Client: How does a nanobody grip a patch of loops and helices rich in charged groups and exposed backbone, all of which water is happy to solvate? My target is a DUF2267 domain-containing protein from Streptomyces.

Target: MRQKALAEEARVQAAKLAKVADAVRGALKKAAREQSTSSWATLRRRLGSALPRLSADEQIEVLYQVDRNTSPDEPLLSTLLPVNDPGIAPAFRKAAARLGVDLPDDPGDLRDALDADVQRLHDLWRHR

Starting nanobody: QVQLVESGGGLVQAGGSLRLSCAASGSISSLKWMGWYRQAPGKQRDFLAVIYSNGITRYADSVKGRFTISRDNAKNTAYLQMNSLKVEDTAVYYCAAGESTYLRADYWGQGTQVTVSS

Here is the predicted structure of the unmutated complex.
Amino acid sequence: MRQKALAEEARVQAAKLAKVADAVRGALKKAAREQSTSSWATLRRRLGSALPRLSADEQIEVLYQVDRNTSPDEPLLSTLLPVNDPGIAPAFRKAAARLGVDLPDDPGDLRDALDADVQRLHDLWRHR
Amino acid sequence: QVQLVESGGGLVQAGGSLRLSCAASGSISSLKWMGWYRQAPGKQRDFLAVIYSNGITRYADSVKGRFTISRDNAKNTAYLQMNSLKVEDTAVYYCAAGESTYLRADYWGQGTQVTVSS
């Protein structure tokens, strides 16, 4: 009985994070179409209660879910965050690793890769 | 230079199974990933599954649980096992591969037709 109640609570939490990821994905698509970038603070301001305060592990899961269907021949949509928000970079690195994406360890090399990926995202989303 | 050759397409009844193969040849040591896509008439090409050289796999939601990607490193061949096929799975299936994990597909096969009849 207690185990079933805990499993249901986990399912409710997973559904909540999936809804959060949908909202974040939508906001990042809009940023890509507008040829802009974003930050976690900007997302929280724009999304309000749709993006509640998350733990570090929940942030990683949300970023993973934002891109779990992203084609391997396209940059991660979540790249629009760490280019403008260094505080999200650790969560972004962990989510990218789960997605199979190798990122440079050196911060300067990472910045160069992210800048190139942002340009590709802007090009791809210009007409989407 | 890398060449990708798909095989294993054909006609199958709904609920059936089919296994696609993609043999890679040429300068294959540079590949970081191999993947499968499909395109139905009048639709955009859809990502289905990817396998990275480090063994990580990822699936589009539409096929997760029904399709399995695998790779035989000795043969440099990727496979797509497709189970519980539906009429909406009817498409041309393409193999692709890339030399970077976050750039673009550098190589594409010519495609193989899969037709699922009801």

Consultant: It must replace the displaced water with well-placed hydrogen bonds and close packing. Every structure and outcome here is computed by a prediction model, with no binding measurements behind it. Numbering runs sequentially along each chain, not by an antibody scheme. Each candidate is built from, and compared with, the best design so far, called the template.

Client: What does R58I, in CDR2, do?

Consultant: It is strongly disfavored by the calculation. The binder's R58 hydrogen-bonds to the backbone of target R68, T70 and L99, and rests against L99. With isoleucine, whose side chain cannot donate hydrogen bonds, no reliable binding pose emerges.

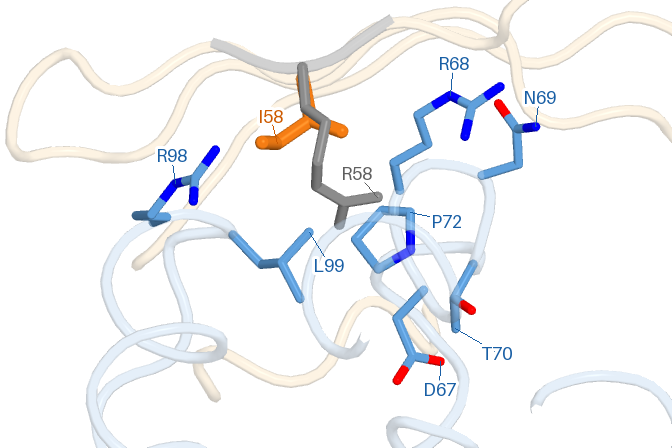
R58I overlaid on the template's pose near target R68, T70 and L99, with the old side chain gray, the new one orange and target residues blue. Only one of the repeated predictions is pictured each time, with dashes for its possible hydrogen bonds; the text counts only contacts that most of the models share.

Client: And R58S+Y59K+L103W, spanning CDR2 and CDR3?

Consultant: This candidate ranks far lower. In the template, Y59 only grazes target R68 and N69, while L103's backbone hydrogen-bonds to target R120. The new contacts are uncertain. Losing R58 is a plausible cause, but the mutations cannot be separated.

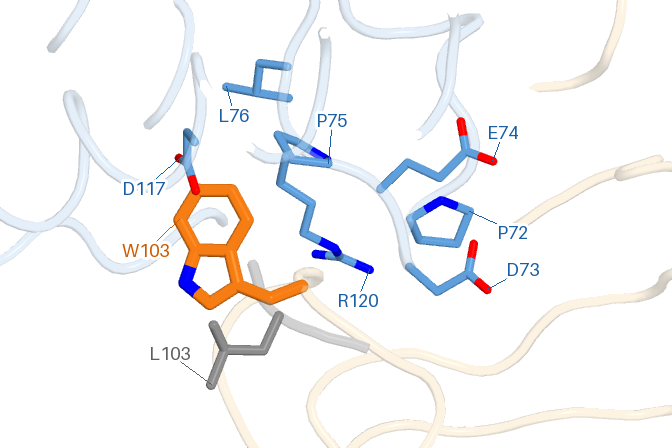
L103W among target P72, D73, E74 and R120.

Client: What about I56Y+R58N+T101R, in the same loops?

Consultant: It scores far below the template. Besides R58, it replaces I56, which lies against target G100, and T101, which touches target V101 and hydrogen-bonds to the backbone of target D102. No dependable pose shows what takes their place.

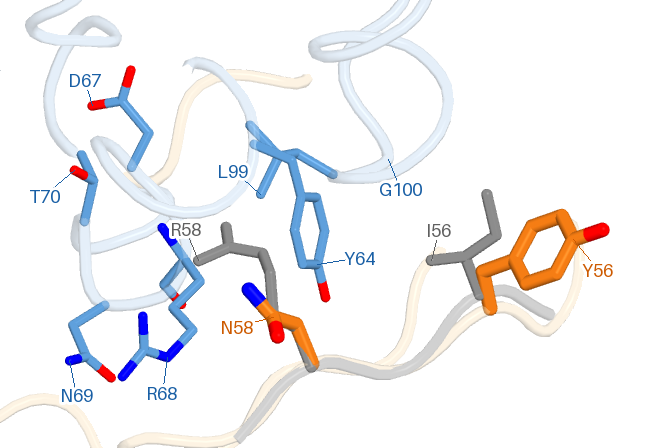
R58N and I56Y overlaid on the template's pose near target R68, L99 and G100.

Client: How does R58K fare?

Consultant: It is predicted to bind much more weakly, and its placement is unclear. Lysine keeps the charge, so arginine's flat guanidinium group, able to donate hydrogen bonds in several directions, is probably what suits the target's backbone carbonyls.

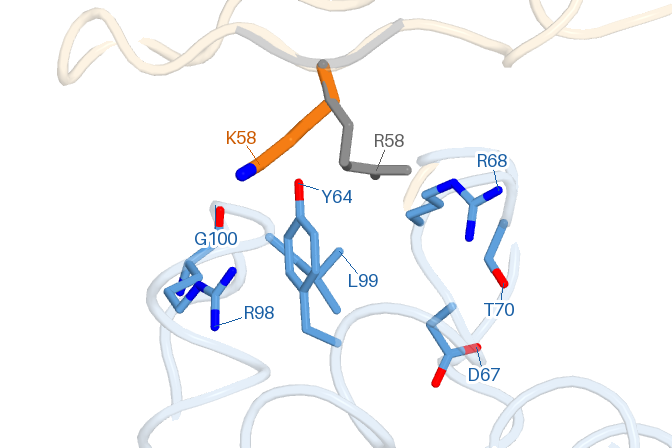
R58K overlaid on the template's pose near target R68, T70 and L99.

Client: And V50I+Y52T in CDR2, with L103S?

Consultant: The candidate ranks about level, so the template stays. I50 covers target P72 as valine does, T52 loosens tyrosine's contact with target G100, and S103 loses the backbone bond to target R120. Binder T101 gains a hydrogen bond to G100's backbone, which may compensate.

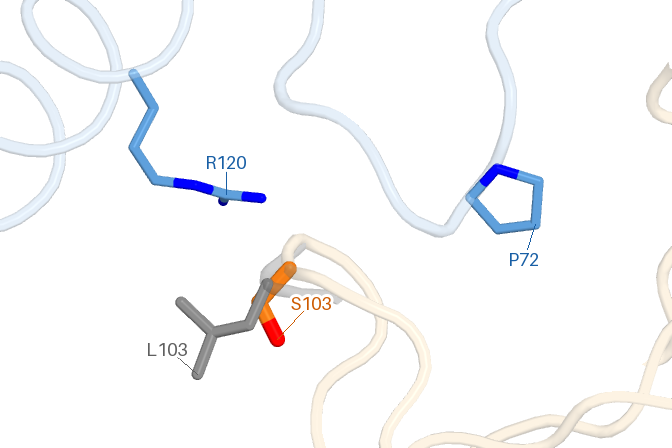
L103S beside target P72 and R120.

Client: What happens with Y102G, in CDR3?

Consultant: It is favored by the calculation and becomes the template. Tyrosine lies against target V101, A113 and D117; glycine instead hydrogen-bonds through its backbone to target R120 and the backbone of target P72. Binder K32 gains a salt bridge to target D102, and binder L103 trades its R120 hydrogen bond for packing. Glycine's flexibility may let the loop settle closer.

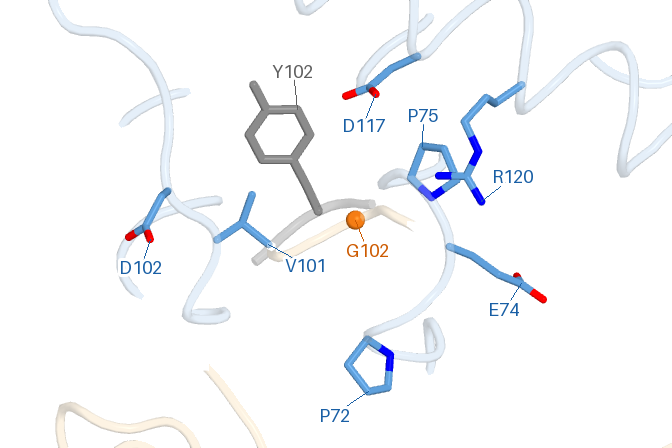
Y102G with target P72, V101, D117 and R120.

Client: What of V50F+Y52N+R58T, all in CDR2?

Consultant: That ranks far lower, with no trustworthy pose. In this template, V50 covers target P72, Y52 hydrogen-bonds to target L99's backbone, and R58 also reaches target D67's backbone. Phenylalanine might crowd the proline, though losing arginine could be enough.

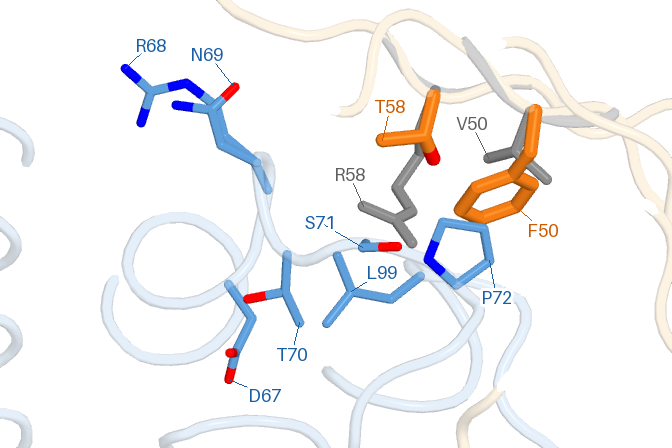
R58T and V50F overlaid on the template's pose near target R68, P72 and L99.

Client: And K32M in CDR1, with G102D+L103Y?

Consultant: The calculation strongly disfavors it. M32 loses the salt bridge to target D102, and the new aspartate loses glycine's backbone bonds. Y103 spreads across target D73 through L76, V101 and D117, but binder Y52 and D61 lose hydrogen bonds elsewhere. Broader packing apparently cannot offset the polar losses.

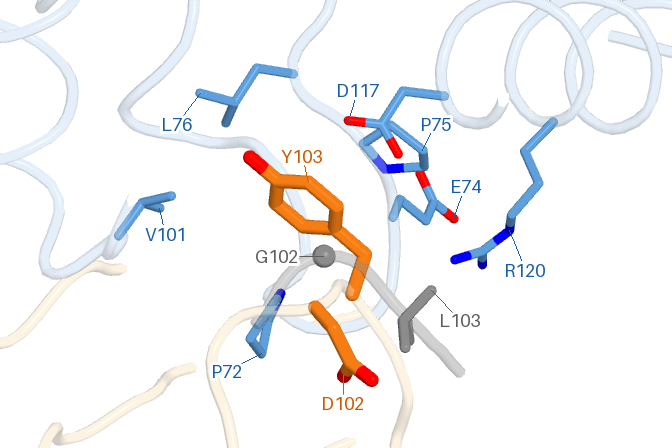
L103Y and G102D near target E74, P75, D117 and R120.

Client: How about I56H, in CDR2?

Consultant: It scores far below the template. Isoleucine lies on target G100, whereas the histidine candidate cannot be placed reliably. A polar ring may fit that exposed backbone less well than an aliphatic group.

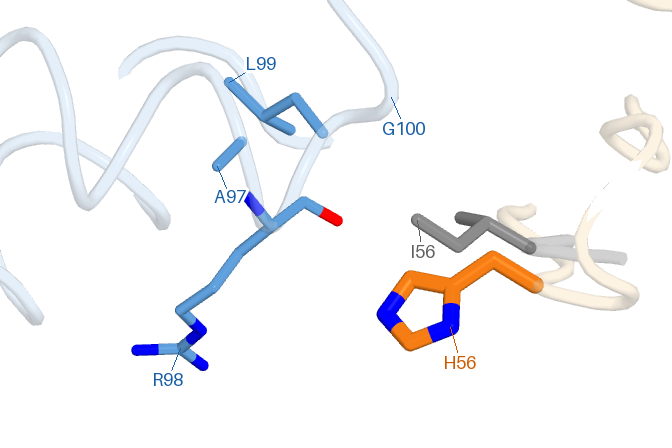
I56H beside target L99 and G100.

Client: What does R58K do on this template?

Consultant: Predicted binding is again much weaker. Arginine's bonds to the backbone of target D67, R68, T70 and L99 give way to an uncertain pose, reinforcing the inference that charge alone is insufficient.

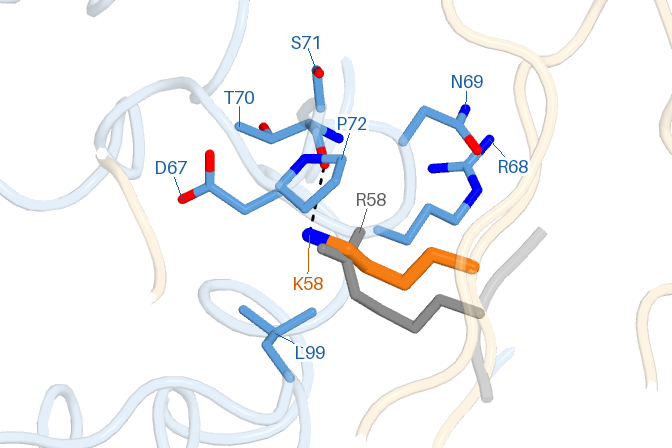
R58K near target D67, R68, T70 and L99.

Client: And R104I, in CDR3?

Consultant: It ranks far lower. R104 only brushes target D73 and R120, and the isoleucine candidate has no reliable pose, so the contacts do not explain the drop.

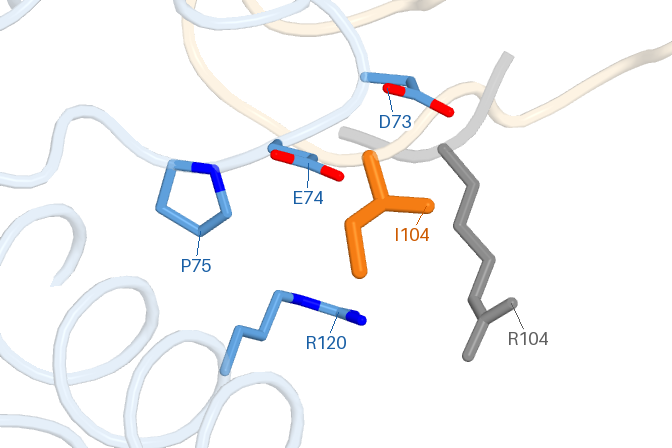
R104I near target D73 and R120.

Client: What about L103P, next door?

Consultant: It is predicted to bind more tightly and joins Y102G in the template. Leucine leans on target R120; proline nestles against target E74, P75 and D117, with a backbone hydrogen bond to R120. Its ring may hold the loop in a fitting shape, outweighing hydrogen bonds lost from binder Y52 and G102.

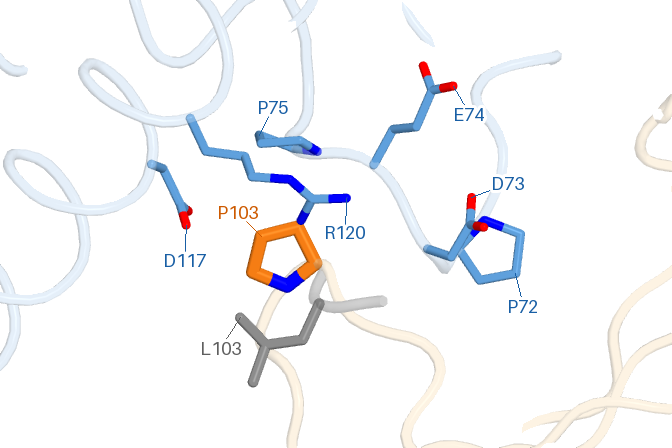
L103P with target E74, P75, D117 and R120.

Client: How does R58N do alone?

Consultant: It is heavily disfavored by the calculation, leaving no convincing pose. Asparagine can donate hydrogen bonds, but is probably too short to bridge the backbone of target R68, T70 and L99 as arginine does.

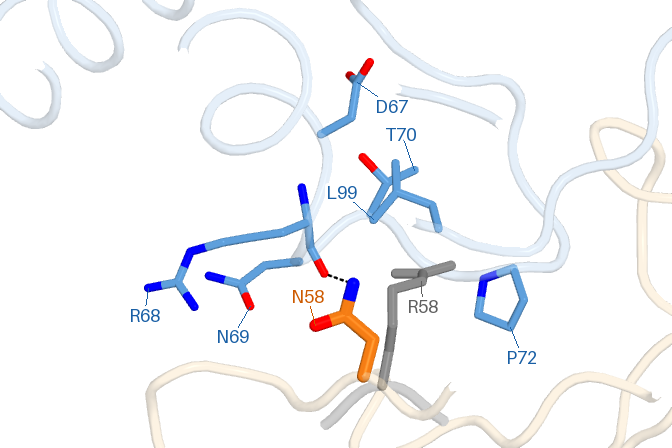
R58N near target R68, T70 and L99.

Client: And I56Y alone?

Consultant: This scores far below the template. Tyrosine exchanges the contact with target G100 for packing and a hydrogen bond with target Y64. Binder Y37 and Y52 also gain hydrogen bonds, but R58 loses its bond to target L99. The larger ring may disturb that neighboring anchor.

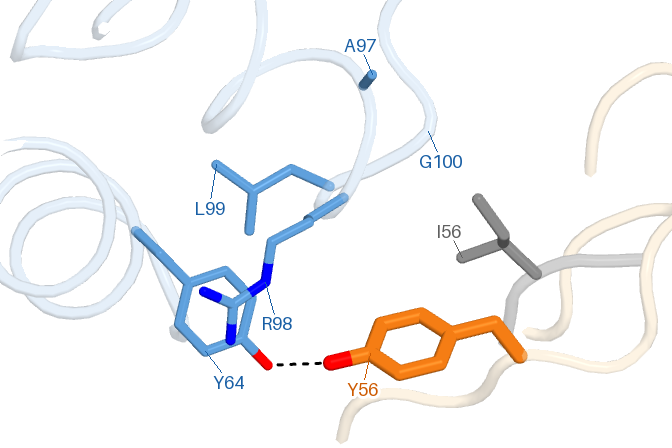
I56Y with target Y64, L99 and G100.

Client: What does R58Y give?

Consultant: Much weaker predicted binding, with the placement unresolved. Tyrosine offers length, but its hydroxyl presumably cannot reproduce arginine's bonds to the backbone of target R68, T70 and L99.

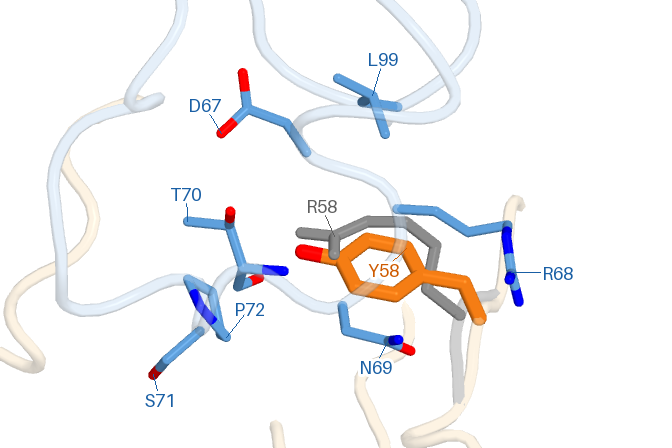
R58Y overlaid on the template's pose near target R68, T70 and L99.

Client: And L31I+G98S+R104P, across CDR1 and CDR3?

Consultant: It ranks higher, and all three mutations enter the template. Positions 31 and 98 make no lasting target contact before or after, and P104, like arginine, only skims target D73. However, binder P103 now presses against D73 and the backbone of binder A105 hydrogen-bonds to it, while P103's bond to target R120 goes. The loop may be reshaped, though no single mutation can take the credit.

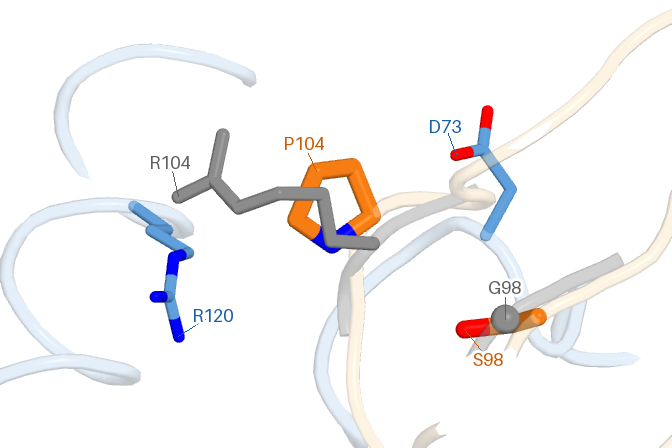
R104P and G98S with target D73 and R120.

Client: What about G102P?

Consultant: It scores below the template and is not kept. Glycine lightly touches target P72, and proline lightly touches target D117 and R120. Binder K32 even regains its salt bridge, so contacts do not explain the result; this position may need glycine's backbone freedom.

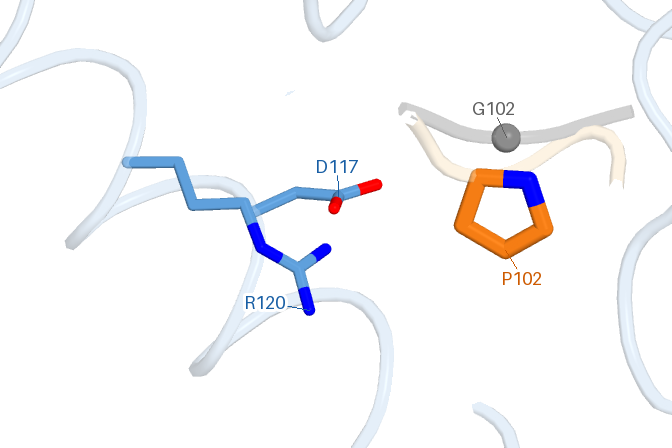
G102P near target D117 and R120.

Client: And R58N on the current template?

Consultant: It ranks far lower. Asparagine merely grazes target Y64, R68 and L99, making none of arginine's bonds to the target backbone. Binder Y52 picks up a bond to L99's backbone, apparently too little to compensate.

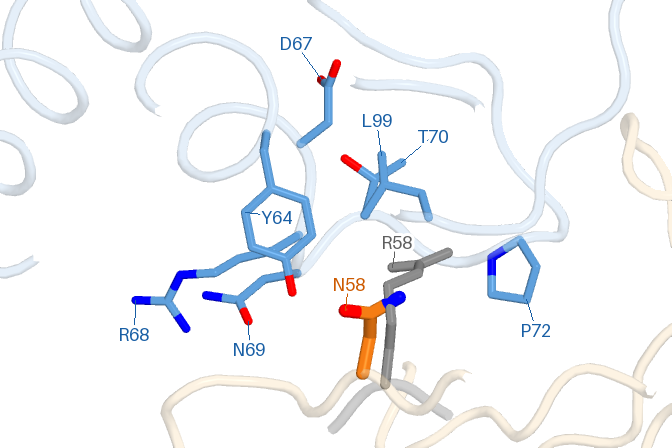
R58N with target Y64, R68 and L99.

Client: Which design is best overall?

Consultant: The one carrying L31I+G98S+Y102G+L103P+R104P. It ranks far above the start, and its interface is predicted with confidence.

Its sequence: QVQLVESGGGLVQAGGSLRLSCAASGSISSIKWMGWYRQAPGKQRDFLAVIYSNGITRYADSVKGRFTISRDNAKNTAYLQMNSLKVEDTAVYYCAASESTGPPADYWGQGTQVTVSS

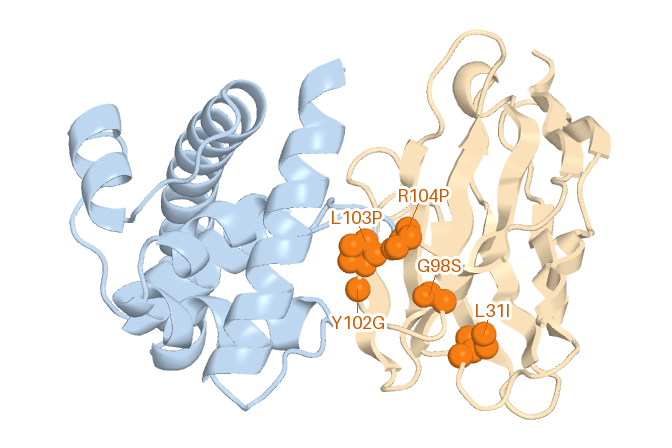
The whole final complex, target pale blue and binder pale orange, with side chains that differ from the start as orange spheres.

Client: So what does this target want from a binder?

Consultant: Above all, the predictions favor arginine at 58, bonding to the backbone of target R68, T70 and L99. They also favor isoleucine at 56, against target G100. Around these, binder W33, F47 and V50 enclose target P72, Y37 hydrogen-bonds to target S71, D61 pairs with target R68 and N69, and T101 meets target V101 and D102, though no candidate isolates their contributions.

In CDR3, the predictions favor glycine at 102 and proline at 103, lying along target D73, E74 and P75; proline at 104 is supported only in combination. They argue against replacing R58, even with lysine, and against histidine or tyrosine at 56, proline at 102 and isoleucine at 104.